Q: The target is the ribonuclease P protein component from Buchnera aphidicola: MIFENSNSLVKNTFSLQKKKKIINLVEFDYVFQQPKIVKNLYFTLFSRKNFLNYSRLGILVNKKNIKYAYCRNYIKRIIKEKFRIYQHQLLFLDFIIVVKKIIVFKKKKFIKNLEELWFFSYNFLLD

The starting binder is this nanobody, numbered sequentially along its chain: EVQLVESGGGVVQPGGSLRLSCVASRIISSIDIMAWYRQTPGNQRDWLATIIDEGYRNYADSVKGRFTVSRDNAKNTVYLQMNSLRPEDTALYYCRDLLRDYWGQGTLVTVSS

Predicted structure:
Amino acid sequence: MIFENSNSLVKNTFSLQKKKKIINLVEFDYVFQQPKIVKNLYFTLFSRKNFLNYSRLGILVNKKNIKYAYCRNYIKRIIKEKFRIYQHQLLFLDFIIVVKKIIVFKKKKFIKNLEELWFFSYNFLLD
Amino acid sequence: EVQLVESGGGVVQPGGSLRLSCVASRIISSIDIMAWYRQTPGNQRDWLATIIDEGYRNYADSVKGRFTVSRDNAKNTVYLQMNSLRPEDTALYYCRDLLRDYWGQGTLVTVSS
């Protein structure tokens, strides 16, 4: 069994080279201590409210579910890209995203499912 | 009603091994997302390991490399294999069904010379 965290830089807000948005690394123990769990066709999402002024992300893509490395890397890139876009709307939450087995990949449907799950958890947890 | 039953706890010397079992009630149709926690007196329960479906396993840093979580779906059972046990591993060990938020009653592990 293979787990992968996001390789995004932790609190690396002053990168001199690219000025890219930074994804802060989730602490798995914090989330798994008291997770809120939701599932849909593509994902199982673990989330927990944090007391930071930013959100953190972890991505688990298992080789048994997504056989080829280039597919796993592509999927992680999509998830990271969407998180970077939405992270300022997802404040005060830590996320661990587990990618389920995908038989037929359709990017538009994949992204829709990701966004629905993310914002459902955000609205539910922070109401 | 009891939905999860832990067993396999006991007294063991430092460096020893134990295998804990968590048997889910037949009312629980699947054990898709299960986790192990432990608790020492006066403290909250600490997360140790999570097993997600058949492919994902994650561990707290304090036990990584020493503990292994696994499951047998035919027996509706989750296991925690604990190796290289230390006195600080002495605790009451709980399994949890994360989706349904059921907890077991706990099984005691004592590591002492």

Where do they meet?

A: The site spans the target's helical Phe28, Asp29, Phe32 and Gln33, strand residues Ile37, Lys39, Thr44, Phe46, Leu60 and Val98, and loop residues Pro35, Asn62, Lys64 and Asn65. All structures and binding changes here are computed, not measured.

Q: What does Y56R/N58K do, in CDR2?

A: Binder Tyr56 rests on target Leu60 and Val98, and Asn58 on target Phe28. The mutant is far inferior by the score, with no reliable pose. Two positive charges probably suit this hydrophobic patch poorly.

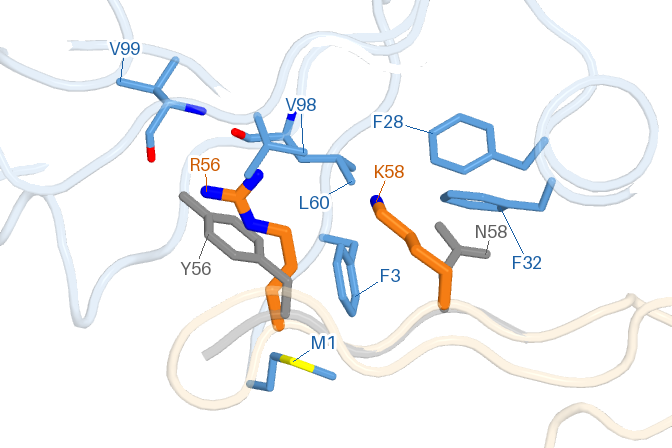
Y56R/N58K overlaid on the parent's pose near target Phe28, Leu60 and Val98, with old side chains gray, new ones orange and target residues blue. Throughout, dashed lines are the polar contacts of just the one model drawn; the text follows the consensus of the predictions, so the two can differ.

Q: And Y56M/R96M?

A: Besides Tyr56, this replaces CDR3's Arg96, which grazes target Gln33 and Pro35. By the score it is inferior. Its placement is uncertain, so contacts cannot explain why.

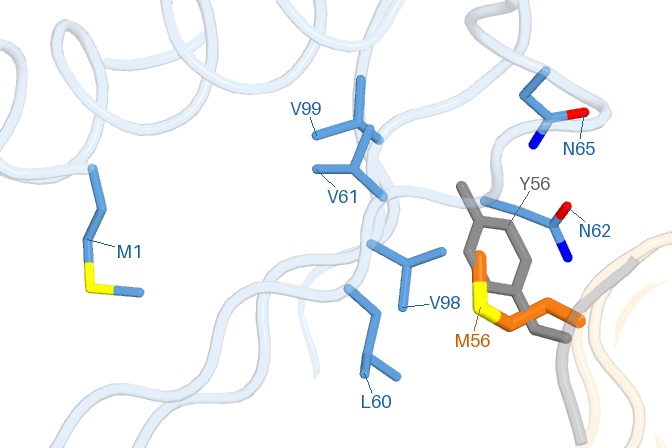
Y56M near target Leu60, Asn62 and Val98.

Q: What about G55Y/N58F?

A: Binder Gly55 hydrogen-bonds through its backbone to target Asn62, while Asn58 meets target Phe28. The score is essentially unchanged, so the parent stays. In a shifted pose, Tyr55 lies against target Asn62 and Lys64, and Phe58 against target Phe28, Phe32 and Leu60. The added packing may only offset the lost backbone bond.

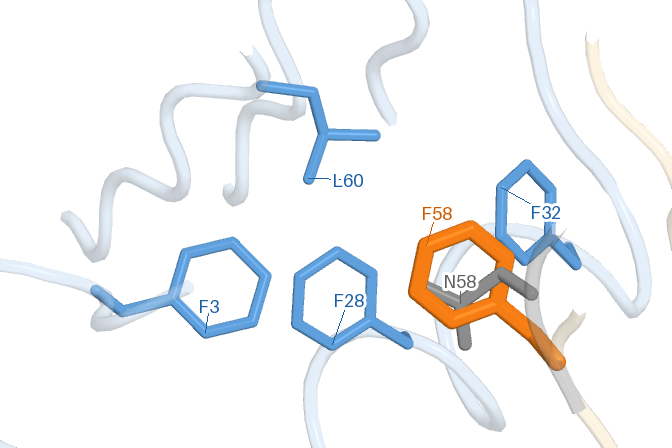
N58F near target Phe28, Phe32 and Leu60.

Q: How does Y56N fare?

A: Giving up the ring on target Leu60 and Val98 yields a mutant superior by the score, and the new parent. Asn56 contacts target Asn62, while binder Ile52 gains target Phe32 and Leu98 loses target Ile37. A small polar residue seems to fit better beside this loop.

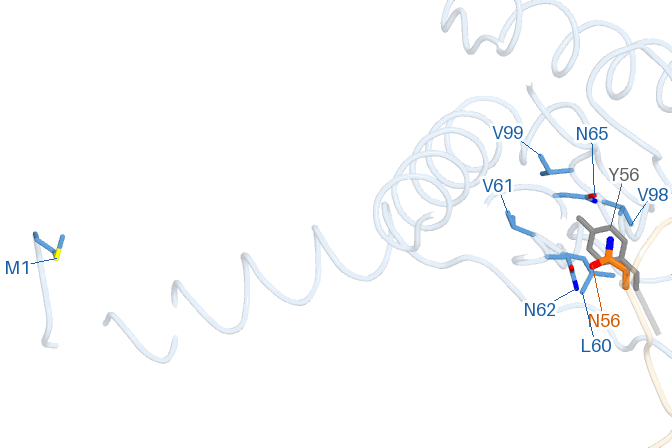
Y56N near target Leu60, Asn62 and Val98.

Q: What happens with D32S/L98D?

A: CDR1's Asp32 forms a salt bridge with target Lys39, and CDR3's Leu98 sits on target Pro35. The mutant proves greatly inferior by the score, and no dependable pose emerges. Losing the bridge or putting charge on a nonpolar surface could each be responsible.

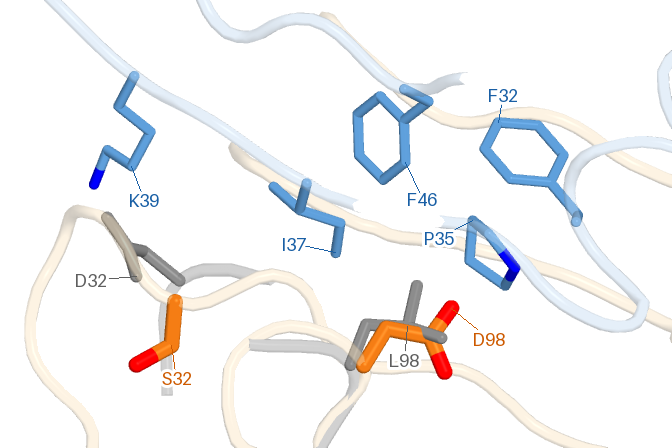
D32S/L98D overlaid on the parent's pose near target Pro35, Ile37 and Lys39.

Q: And T50N/L98F?

A: CDR2's Thr50 touches target Phe32, and Leu98 target Pro35. The score marks this pair as far inferior. With no trustworthy pose, neither mutation can be singled out.

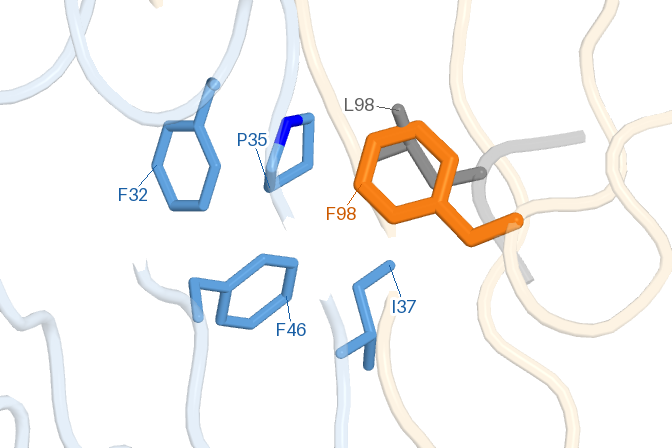
L98F, from T50N/L98F, near target Phe32, Pro35 and Ile37.

Q: What about L98F alone?

A: Only the leucine on target Pro35 changes. The mutant is far inferior by the score, again without a settled pose. L98F thus suffices for a large loss, perhaps because a rigid ring fits badly there.

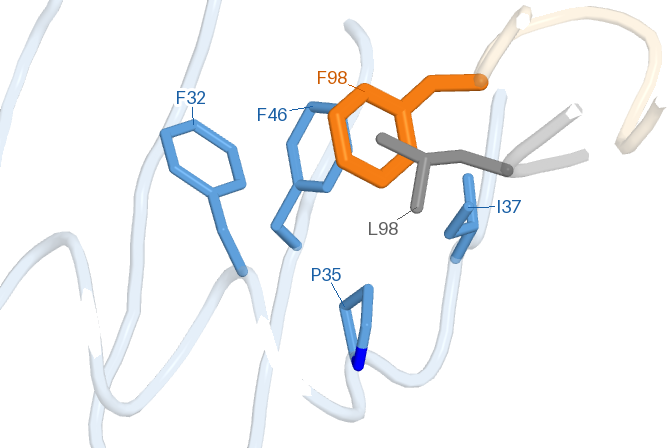
L98F near target Pro35, Ile37 and Phe46.

Q: How does I33L/E54K do?

A: CDR1's Ile33 contacts target Lys39 and Phe46, and CDR2's Glu54 target Lys64. By the score, the result is much inferior. Leu33 loses target Phe46, Leu99 loses target Ile37, and Lys54 sits near target Lys101. Poorer packing and charge repulsion may both contribute.

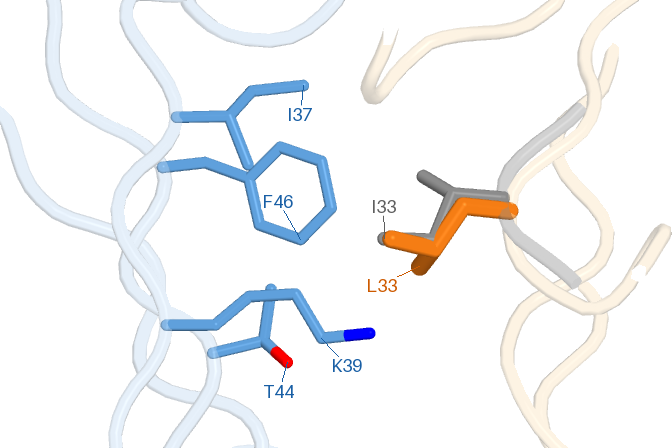
I33L near target Lys39 and Phe46.

Q: And T50I/R57I, both in CDR2?

A: Thr50 meets target Phe32, while Arg57 has no stable contact. This mutant is superior by the score and becomes the parent. Ile50 spans target Phe32 and Phe46, plausibly filling the space between the rings, and Ile57 brushes target Asn62. Binder Asp53 gains a salt bridge to target Lys39 and Asn56 reaches target Val98, though Ile52 and Asn58 leave target Phe32.

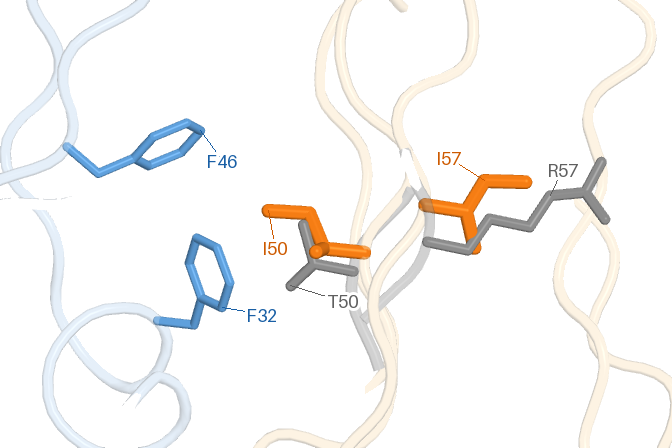
T50I/R57I with target Phe32 and Phe46.

Q: What does D32I/I33E do?

A: In this parent, Asp32 only skims target Lys39, and Ile33 rests on target Phe46. The mutant comes out inferior by the score. Ile32 still skims that lysine and Glu33 forms a salt bridge with it, but apparently this cannot repay the lost packing of Ile33 on target Phe46 and Leu98 on target Pro35.

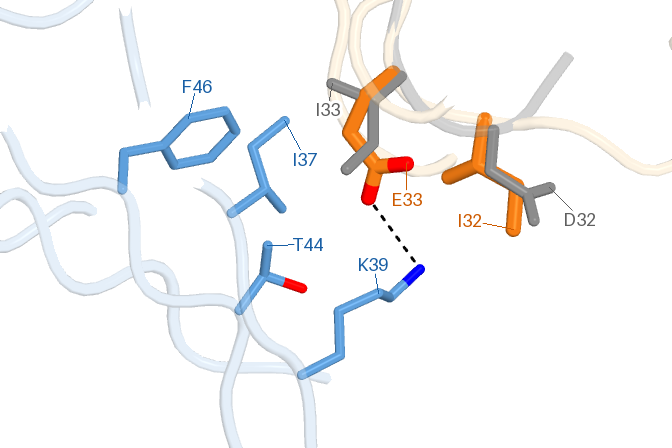
D32I/I33E near target Lys39 and Phe46.

Q: What about I50W/N56Y?

A: Ile50 touches target Phe32 and Phe46. Asn56 contacts target Asn62 and Val98, hydrogen-bonding to the former's backbone. The score rates the mutant far inferior. The binder adopts another pose, with Trp50 on target Leu25, Phe28, Asp29 and Phe32, and Tyr56 without a lasting contact. The larger rings probably cannot fit the original arrangement.

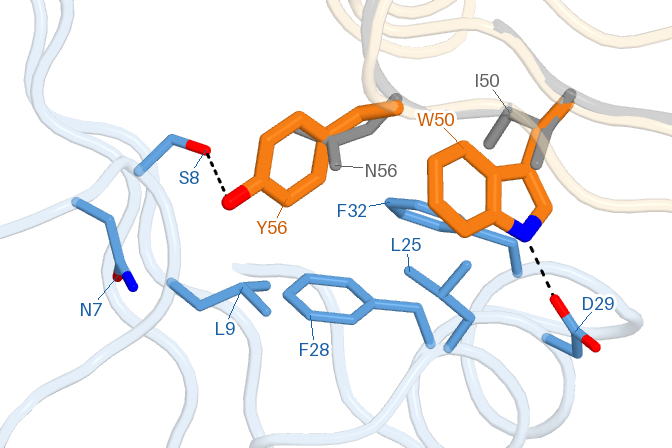
I50W/N56Y near target Leu25, Phe28, Asp29 and Phe32, with the parent overlaid on the new pose.

Q: And I52L/L99W?

A: CDR2's Ile52 lies on target Phe46 and Val98, and CDR3's Leu99 on target Ile37 and Lys39. This pair is inferior by the score. Both replacements keep those partners, and Leu52 adds target Thr44. However, binder Asp53 loses its bonds to target Lys39 and Thr44, and Leu98 loses target Ile37, suggesting that the new shapes disturb their neighbours.

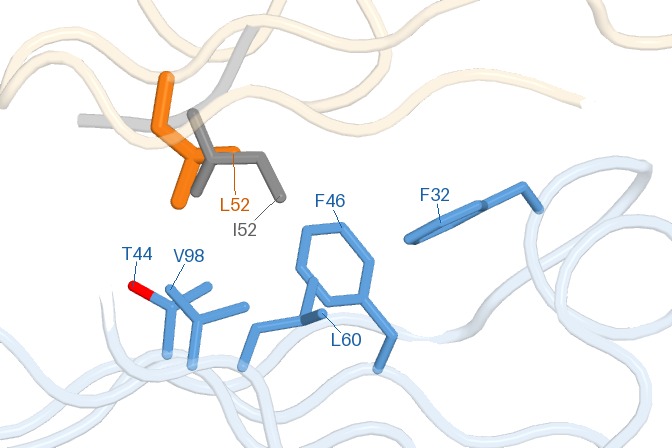
I52L near target Thr44, Phe46 and Val98.

Q: How does G55M/R96Q fare?

A: Gly55 has its backbone bond to target Asn62, and Arg96 here hydrogen-bonds to the backbone of target Gln33. By the score, the mutant is inferior. Met55 keeps the bond and adds target Lys64, but Gln96 makes no steady contact and Asn56 leaves target Val98. Losing the arginine's reach may be the cost.

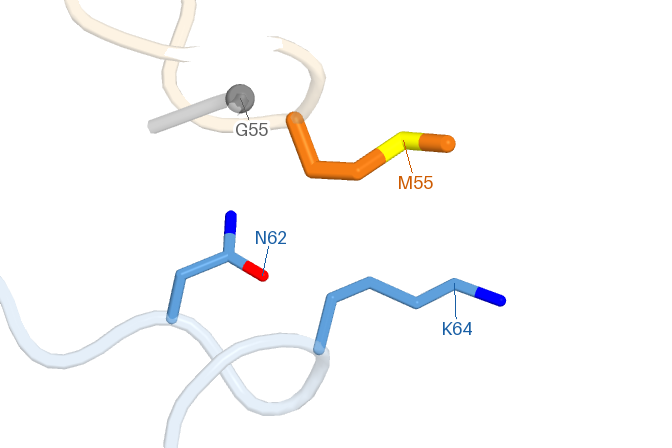
G55M near target Asn62 and Lys64.

Q: What does the reversion I50T show?

A: It removes the isoleucine spanning target Phe32 and Phe46 while keeping Ile57. The outcome is inferior by the score. Thr50 reaches only target Phe32, while Asp53 loses target Thr44 and Asn56 loses target Val98. Ile50 therefore helps in its own right, probably by covering both rings.

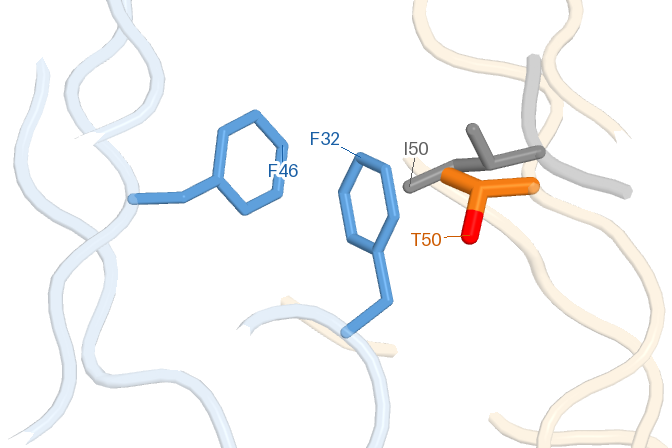
I50T near target Phe32 and Phe46.

Q: And L98Y?

A: Leu98 now touches target Pro35 and Ile37. Tyrosine is far inferior by the score. It keeps both, adds target Phe46 and hydrogen-bonds to the backbone of target Phe32. Yet binder Asp53 trades target Lys39 and Thr44 for Asn65, and Asn56 no longer packs against target Asn62. The ring seems to gain local contacts at CDR2's expense.

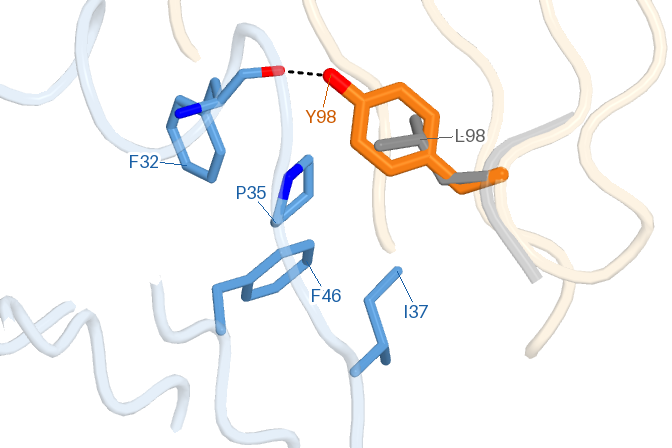
L98Y near target Phe32, Pro35, Ile37 and Phe46.

Q: What about D53R/L98Y?

A: Along with Leu98, this replaces Asp53, which bonds to target Lys39 and Thr44. The score places it far inferior to the parent, and no credible pose appears. Arginine might repel that lysine, but L98Y alone already causes a large loss.

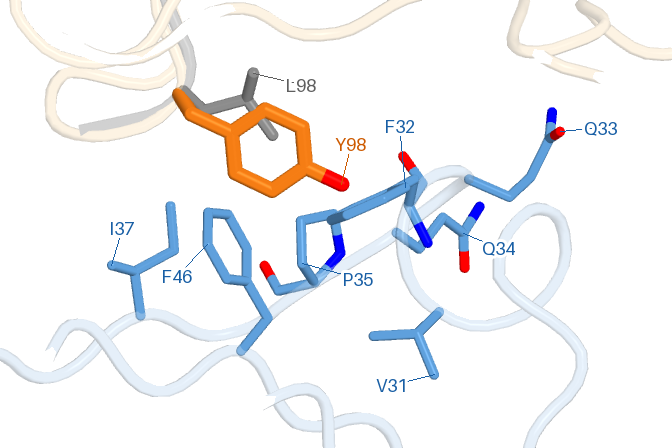
L98Y, from D53R/L98Y, overlaid on the parent's pose near target Phe32, Pro35 and Ile37.

Q: And G55Y/N58L?

A: Gly55 bonds to target Asn62, and Asn58 lies on target Phe28 and Leu60. The mutant is superior by the score and becomes the parent. Tyr55 retains the backbone bond while packing against target Asn62 and Lys64, and Leu58 moves onto target Phe32. Together these seem to outweigh Asp53's lost bonds and Asn56's lost packing on target Asn62.

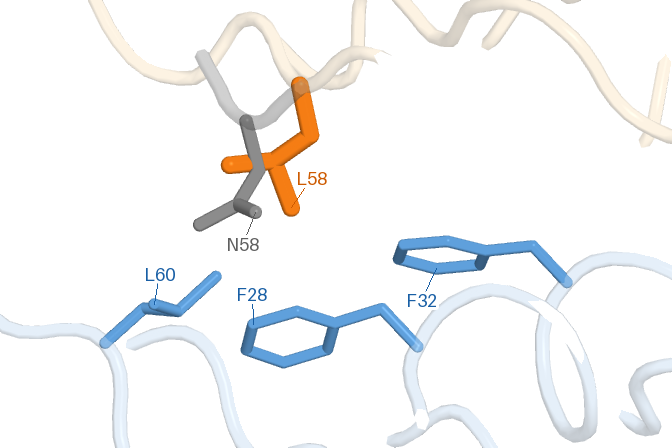
N58L near target Phe28, Phe32 and Leu60.

Q: Which design is best overall?

A: That one, carrying T50I/G55Y/Y56N/R57I/N58L. It is far superior to the start by the score, with a confidently predicted interface. Its sequence is: EVQLVESGGGVVQPGGSLRLSCVASRIISSIDIMAWYRQTPGNQRDWLAIIIDEYNILYADSVKGRFTVSRDNAKNTVYLQMNSLRPEDTALYYCRDLLRDYWGQGTLVTVSS

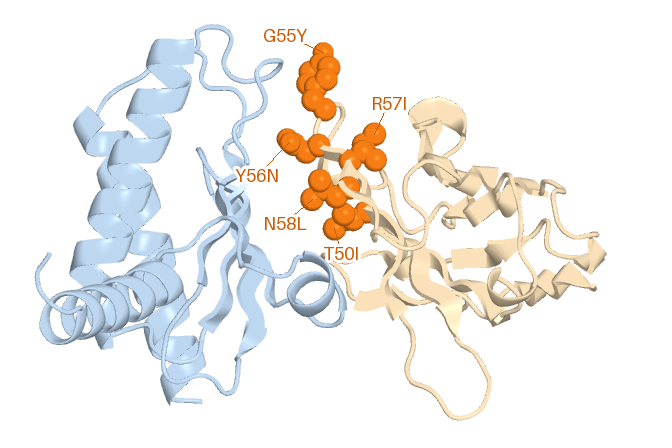
The final complex, with the target pale blue, the binder pale orange and side chains that differ from the start as orange spheres.

Q: What does this target want from a binder?

A: The predictions favor medium-sized aliphatic side chains on its hydrophobic face: binder Ile33, Ile50 and Ile52 around target Phe46, Ile50 and Leu58 on target Phe32, and Leu98 and Leu99 along target Pro35, Ile37 and Lys39. Framework Tyr37, Arg45 and Trp47, never varied, hold the target's helix at Phe32 and Gln33.

At the polar edge, they favor a small Asn56, Tyr55 against target Asn62 and Lys64, and an acid such as Asp32 near target Lys39. Ile57, Tyr55 and Leu58 appear only in paired mutations, so their individual worth is uncertain.

They disfavor aromatic rings at binder position 98 and threonine in place of Ile50. Paired mutations also caution against replacing Arg96 or Ile33, combining bulky rings at 50 and 56, or adding positive charge to CDR2. Extra contacts are a poor guide when they displace those already there.